Designing a helical minibinder against a bacterial phosphatase fusion protein

The binder covers a mostly helical surface of the target, where nonpolar side chains lie beside polar and acidic ones. The target is a DSP-PTPase phosphatase fused to NAD+ kinase domain-containing protein from Gammaproteobacteria, and the sequence used here may be just one domain of it. All structures and binding effects are computed rather than measured.

Target sequence: MQTNIKNYLAVTTTIASSGQPAVNEFEQIAEQGYQVIINLAMPDSSSAIADEGHIVTSLGMTYVHIPVPFDAPKQSHLIQFFNVMAGLSDRKIWVHCALNYRASAFLYLYLRVIEQLPEHEAKQAMLPSWQPNETWSAFITQSEAMLLEAVK

Starting binder, 69 residues: QISIEEANAGSGKKTPLGRLFRKYYITAIFIQFYEVILKKDGSEEAKKMLKKLKKELKKLEKKIKKLEQ

Modelled complex:
């Protein structure tokens, strides 16, 4: 997919990520055959679109909203995300937040833990321009280490 | 206990059984995660999450057994 949607990444052949799409950009996403939008941004963020769910579903896509506070990611958010991804793994899925920071981290962990990709392949989910702050570095590192140990 | 290899193999990711195996796997790894947290600090959040996840694991086991029949 060729697009100017904010901080777009082609994560796999069936998964894409971005920052907040503009209203007219959801039609472009639907036209590319995406079937599911997962929004990880808070509804009160400055870039939030108040009726995004209506817009997305009016275009024939499934809409899932898992609000993740940027300053307080939790394992309960990750559990919800993993279950949605696994239940819809036969679909083309577009995951977004405001800047593709939360989406990058959650997709990295999904690819590492659930899809069992090696670190270098899963890192393609990470937005290259993002250097995680202390909170996100700790969340990613702890989640990865403990969840990978749990799968052994 | 279902391994990730069982969750991704056999019936495949796109089948009803494969999707149940993946849900079981997710539930199981987070149970182990929260058991570690509970031992470390006795968190009430970890206790509540473990109760919920163990209940879900039992439901998934029943669904998997039905599909394997």
């Amino acid at each position: 997919m060729q697009t100017n949607i904010k901080n777009y990444l082609a994560v796999t052949t069936t998964i894409a990520s971005s920052g907040q799409p503009a209203v007219n950009e959801f039609e472009q996403i639907a036209e590319q055959g995406y079937q599911v939008i997962i929004n990880l941004a808070m509804p009160d963020s400055s870039s939030a679109i108040a009726d995004e769910g209506h817009i997305v579903t009016s275009l024939g896509m499934t809409y899932v909203h898992i609000p993740v506070p940027f300053d307080a990611p939790k394992q309960s958010h990750l559990i919800q995300f993993f279950n949605v991804m696994a239940g819809l793994s036969d679909r083309k899925i577009w995951v977004h937040c405001a800047l593709n920071y939360r989406a990058s981290a959650f997709l990295y962990l999904y690819l590492r833990v659930i899809e069992q990709l090696p670190e270098h392949e899963a890192k393609q989910a990470m937005l290259p321009s993002w250097q995680p702050n202390e909170t996100w570095s700790a969340f990613i590192t702890q989640s990865e280490a403990m969840l990978l140990e749990a799968v052994k | 206990q279902i391994s990730i290899e069982e969750a991704n193999a056999g019936s495949g990711k796109k089948t009803p059984l494969g999707r149940l195996f993946r849900k079981y796997y997710i539930t199981a790894i987070f149970i182990q995660f929260y058991e570690v947290i509970l031992k470390k600090d006795g968190s009430e959040e970890a206790k509540k999450m473990l109760k919920k996840l163990k209940k879900e694991l039992k439901k998934l086991e029943k669904k998997i057994k039905k599909l394997e029949q």

The binder's second helix lies along this surface, while its first helix and the loop between them add further contacts. Each candidate mutates the working design, meaning the best binder so far. Mutations are always in the binder, and every residue numbered above 69 is the target's.

The first candidate combines R22Y and K23T in helix 2. R22 rests on target A86, hydrogen bonds to S89 and Y110, and forms a salt bridge with E115, while K23 only grazes N83. Predicted affinity goes down. Y22 touches only I114, and T23 remains marginal. Losing arginine's polar network is the likely cause, although the mutations are not tested separately.

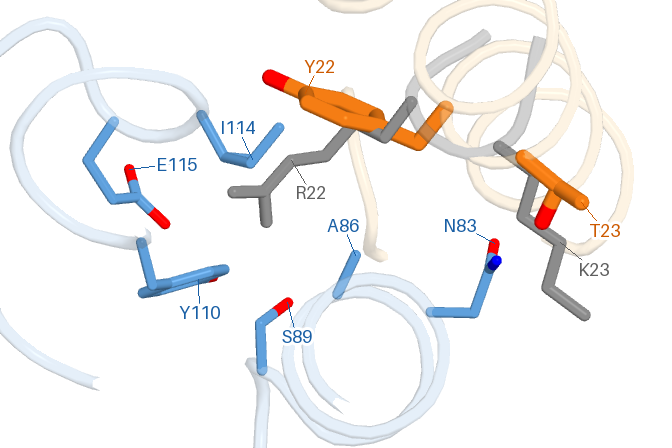
R22Y and K23T near target N83, Y110 and E115, with old side chains gray, new ones orange and target residues blue. The close-ups each come from a single predicted structure, whose polar contacts are dashed; the text counts only contacts that most of the models share.

Next come F30Y and Q32M, also in helix 2. F30 sits among target Q75, L78, I79, F82 and L147, and Q32 leans on A150. The predicted outcome for engagement of the target is a large loss. The binder can no longer be placed reliably, so its new contacts are unknown. A hydroxyl may be costly to bury in such nonpolar surroundings, but Q32M could share the blame.

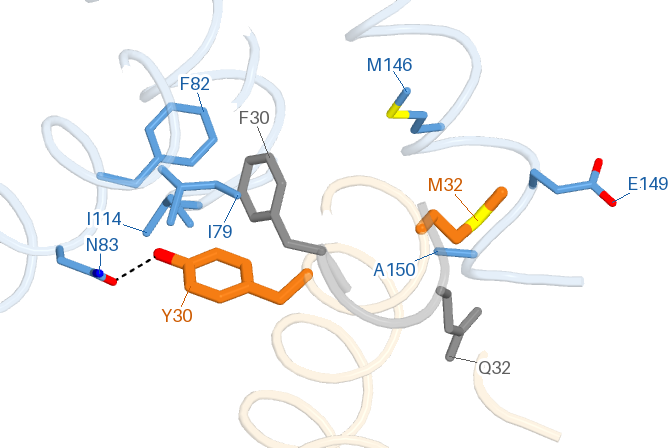
F30Y and Q32M near target I79, F82 and A150.

F30S puts a small polar side chain into that same cluster around target F82. As a result, predicted affinity decreases sharply. Again no dependable complex emerges. Serine presumably leaves empty the space that the ring fills, and this time the loss traces to position 30 alone.

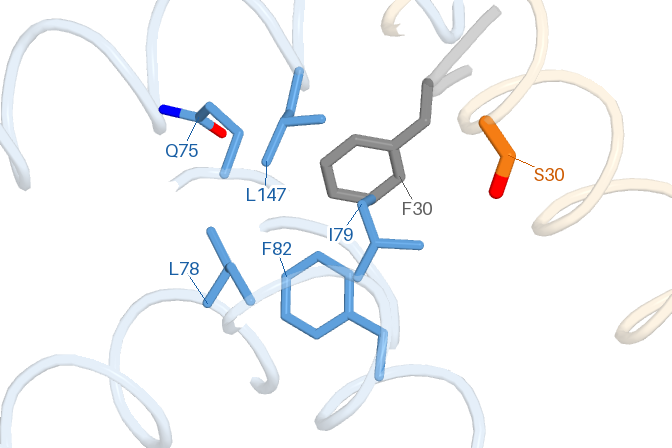
F30S with target Q75, L78, I79, F82 and L147.

Q32K replaces the glutamine lying against target A150 with a longer, positively charged side chain. For this variant, binding is predicted to improve, and it becomes the working design. K32 keeps the contact and adds a hydrogen bond to the backbone of A150. Carbonyls near the end of a helix often lack partners, which may make lysine's amino group a good match here.

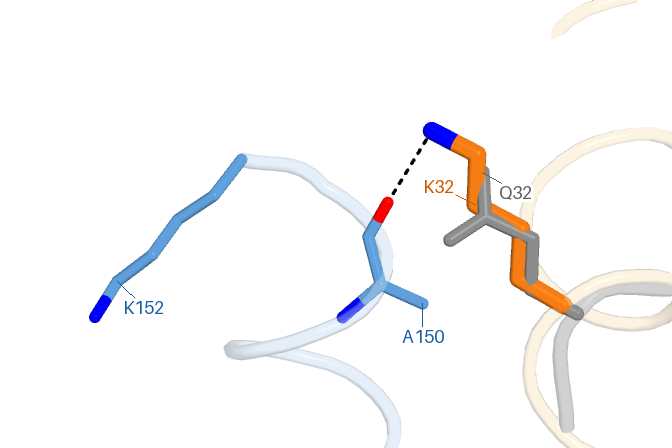
Q32K beside target A150 and K152.

Further along helix 2, F33A is paired with Y34F. F33 contacts target Q75, M146 and L147, whereas Y34 just brushes Q75, S76 and I79. Predicted affinity stays about level, and the pair is not kept. A33 retains only M146, and binder I29 loses L147. However, F34 settles on Q75, binder L53 meets I79, and binder E45 forms a salt bridge with target K74. These gains may offset the missing ring.

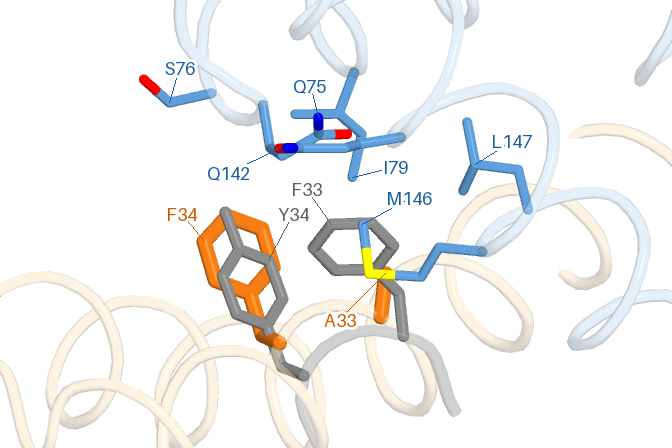
F33A and Y34F near target Q75, I79, M146 and L147.

I29L moves the branch point of a helix 2 side chain that touches target L147, A150 and V151. The computed outcome for target engagement is a loss. Leucine touches the same residues, so the contacts do not explain the result. Isoleucine's shape may simply fit better, a reminder that isomers need not be interchangeable.

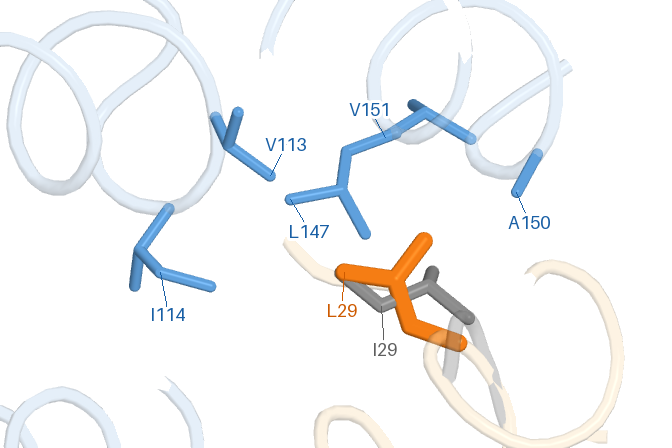
I29L against target L147, A150 and V151.

The following candidate joins I4Q in helix 1 with I29Y. In the working design, I4 lies on target I114 and Q116, and I29 on L147, A150 and V151. With these mutations, predicted affinity falls steeply, and the bound arrangement becomes uncertain. Tyrosine may be too bulky for a site sensitive even to leucine, though losing the nonpolar I4 could also contribute.

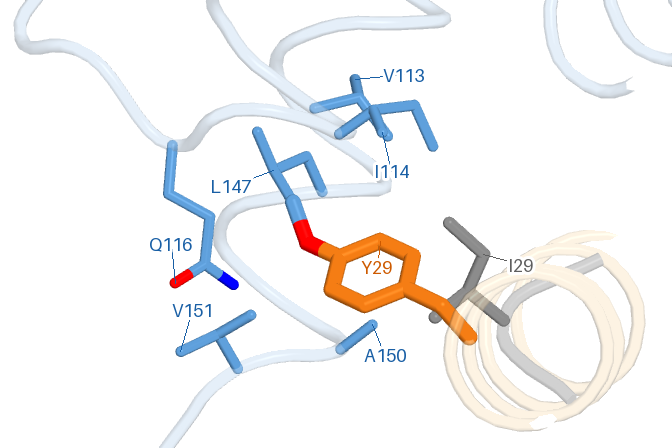
I29Y near target I114, L147, A150 and V151.

I26M exchanges a branched side chain in helix 2, in contact with target F82, N83 and I114, for a flexible one. For this variant, modelled binding deteriorates greatly. M26 keeps F82 and I114 but trades N83 for A86. Binder F30 and F33 pick up contacts, yet R19 loses its salt bridge to target D90, I29 loses A150, and F30 loses L78. Such scattered changes suggest that isoleucine helps seat the whole helix.

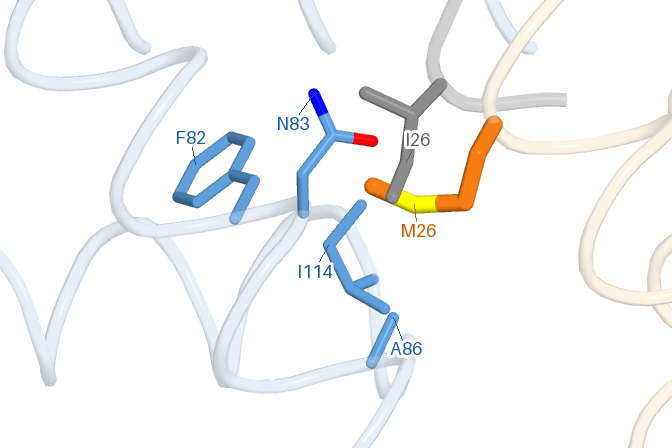
I26M among target F82, N83, A86 and I114.

N8L in helix 1 comes together with Y25F in helix 2. N8 hydrogen bonds to the backbone of target I114, and Y25 lies against I114 and V151. Predicted affinity goes up, and both mutations join the working design. L8 now rests on Q116, F25 keeps the ring's contacts, and binder I4 gains target V151. More nonpolar packing here plausibly outweighs the lost hydrogen bond, but neither mutation can be credited alone.

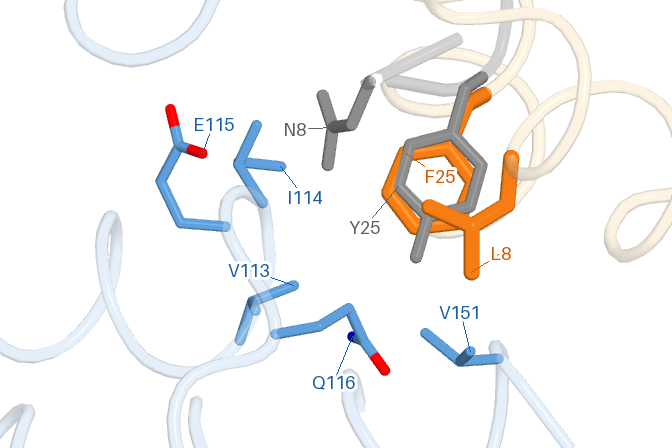
N8L and Y25F near target I114, Q116 and V151.

F30I substitutes an aliphatic side chain for the ring surrounded by target Q75, L78, I79, F82 and L147. The predicted effect on engagement is a severe loss, with no trustworthy placement of the binder. Hydrophobicity alone is apparently not enough. Taken with serine and the tyrosine-containing candidate, this suggests a site suited to a large, flat, wholly nonpolar side chain.

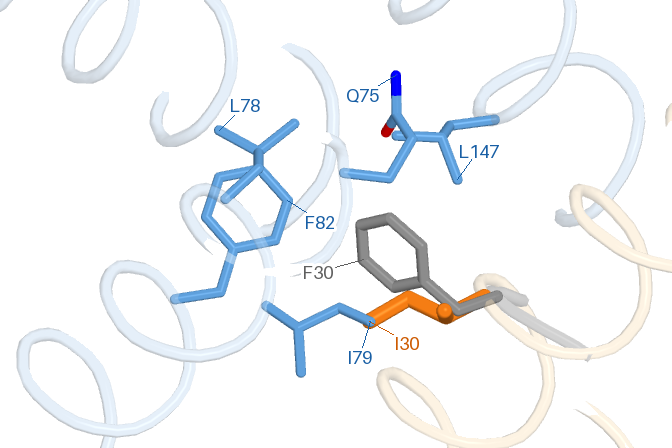
F30I, laid onto the earlier design's pose, with target L78, I79, F82 and L147.

Another candidate carries Y34L and, in helix 3, L53S. Y34 now rests on target Q75, and L53 only skims I79. As a result of the pair, computed affinity drops a long way, and the model finds no convincing complex. Such sparse contacts do not account for the size of the drop. Serine might weaken the binder's own helical packing, but the two effects cannot be separated.

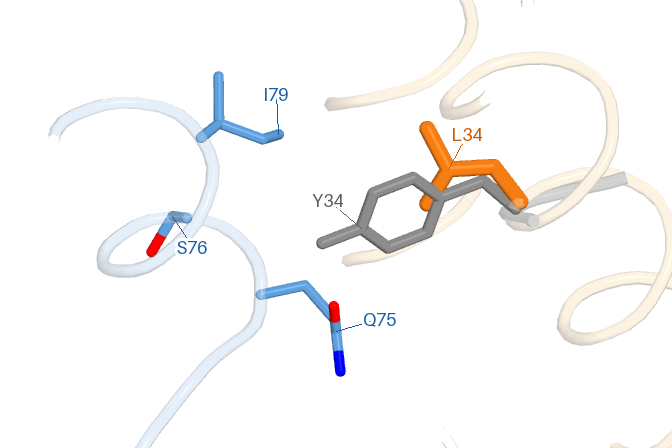
Y34L, superimposed on the earlier design's pose, near target Q75, S76 and I79.

G10K changes a helix 1 glycine that has no consistent contact with the target. For this variant, binding is expected to improve, and the working design takes it on. K10 makes no lasting contact either, though binder K13 gains one with target S89. The benefit is probably indirect: lysine favors a helix more than glycine does and may steady the approach to the loop.

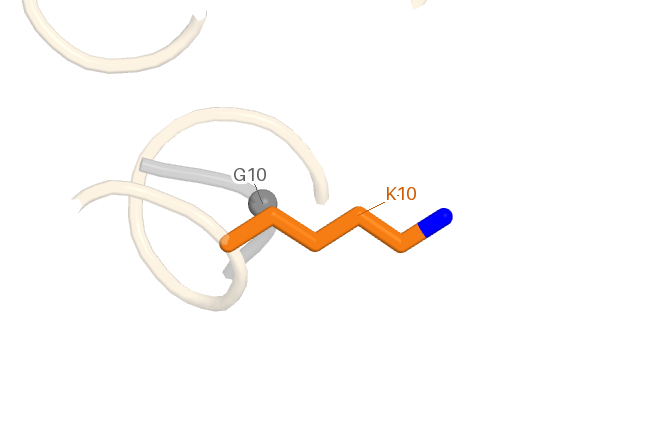
G10K, with no target residue close enough to be drawn.

R22K keeps the positive charge at a position that now touches target A86 and I114, hydrogen bonds to Y110 and pairs with E115. Predicted affinity is essentially flat, so arginine stays. K22 preserves the packing and the salt bridge without the bond to Y110, while binder K13 loses S89 and E115. Charge on a long side chain seems to matter more than that hydrogen bond.

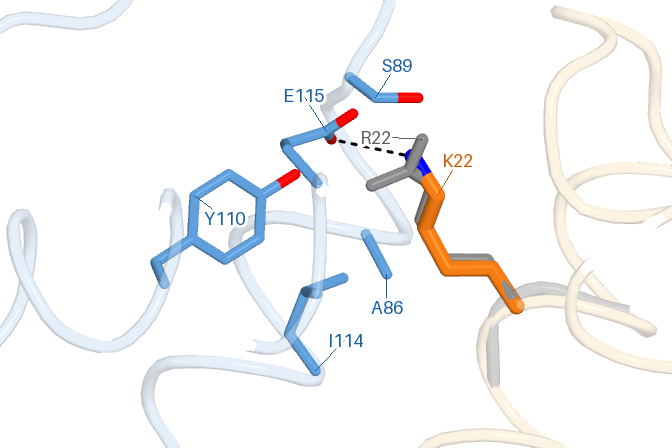
R22K with target A86, Y110, I114 and E115.

K14L alters a loop lysine that has no stable target contact in the working design. The modelled outcome for engagement is a loss. L14 reaches target D90, but binder K13 gives up S89 and its salt bridge with E115, and I29 loses V151. Leucine offers little to an aspartate and may shift the loop. The K13 losses are unlikely to be the whole explanation, since R22K tolerates them.

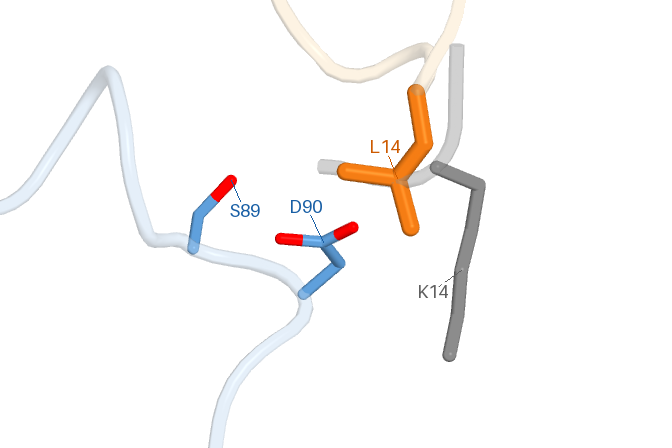
K14L beside target S89 and D90.

L8Y is then combined with K13M. L8 lies on target Q116, and K13, in the loop, touches S89 and pairs with E115. As a result of these mutations, predicted affinity decreases. Y8 still meets Q116, but M13 has no firm hold on the target, and binder R22 switches its hydrogen bond from Y110 to S89. Removing a positive charge near E115 is a plausible cause, though tyrosine may contribute.

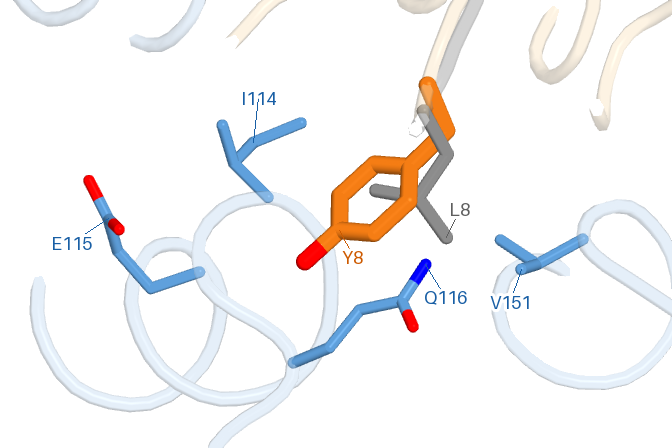
L8Y near target I114, E115, Q116 and V151.

K14L returns alongside F33A, changing both the loosely placed loop lysine and the ring that contacts target Q75, M146 and L147. For this variant, binding is predicted to weaken. L14 again meets D90, and A33 keeps only M146. Binder Y34 gains a hydrogen bond to the backbone of target S76 and L53 reaches I79, but K13 loses its partners and R22 loses Y110. Since K14L is unfavorable alone, the decline cannot be pinned on F33A.

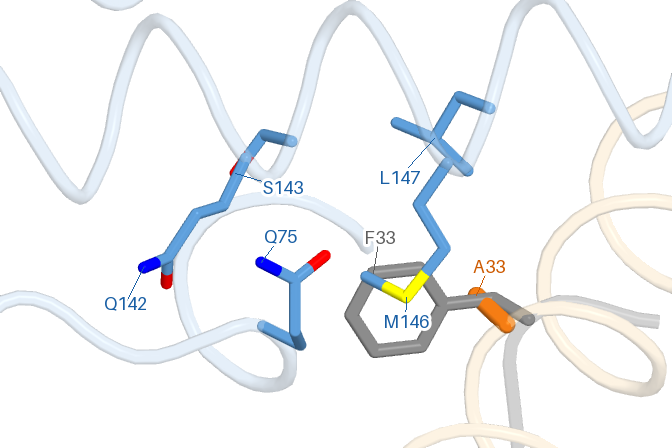
F33A with target Q75, M146 and L147.

R22W places a large aromatic group where arginine engages target A86, Y110, I114 and E115. Predicted affinity moves down. W22 spreads over A86, S89, I114 and E115, but forms neither a salt bridge nor a hydrogen bond. Together with the tyrosine and lysine candidates, this suggests that packing does not replace positive charge here.

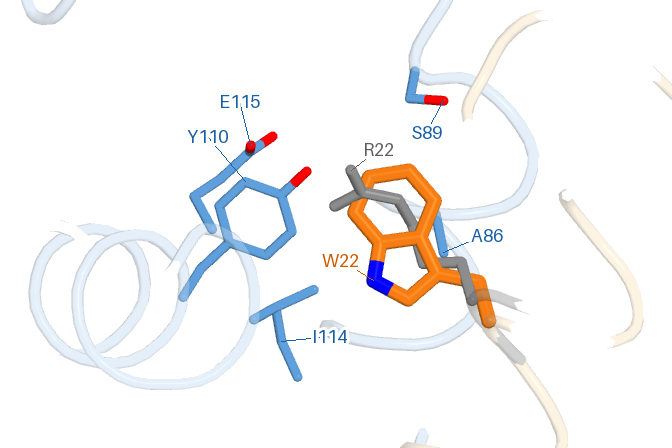
R22W among target A86, S89, Y110, I114 and E115.

The best design overall carries N8L, G10K, Y25F and Q32K. It is predicted to bind far better than the starting design, and its interface is modelled with confidence.

Final sequence: QISIEEALAKSGKKTPLGRLFRKYFITAIFIKFYEVILKKDGSEEAKKMLKKLKKELKKLEKKIKKLEQ

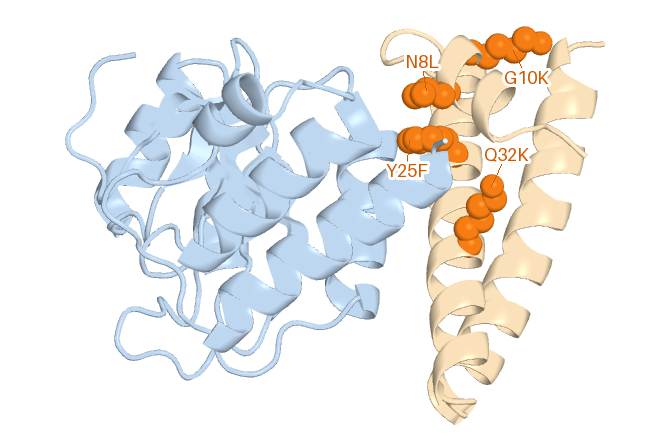
The whole final complex, with the target pale blue, the binder pale orange and the side chains that differ from the start as orange spheres.

Against this target, the predictions favor a closely fitted nonpolar face on binder helix 2. They call for phenylalanine at 30, against target L78, I79, F82 and L147, with isoleucine at 26 over F82 and I114 and isoleucine at 29 over L147, A150 and V151. Position 33 appears more forgiving, at least alongside Y34F. Beside this core, leucine at 8 and phenylalanine at 25 are favored as a pair, covering target I114, Q116 and V151.

Around the edge, the predictions favor positive side chains: arginine or lysine at 22 for target E115, probably lysine at 13 for the same partner, and lysine at 32 beside A150. Binder R19 pairs with target D90, though it is never varied, and lysine at 10 seems to help from outside the interface. The changes to avoid are reshaping positions 26, 29 or 30, even conservatively, putting an aromatic residue at 22 or leucine at 14, and combining Y34L with L53S.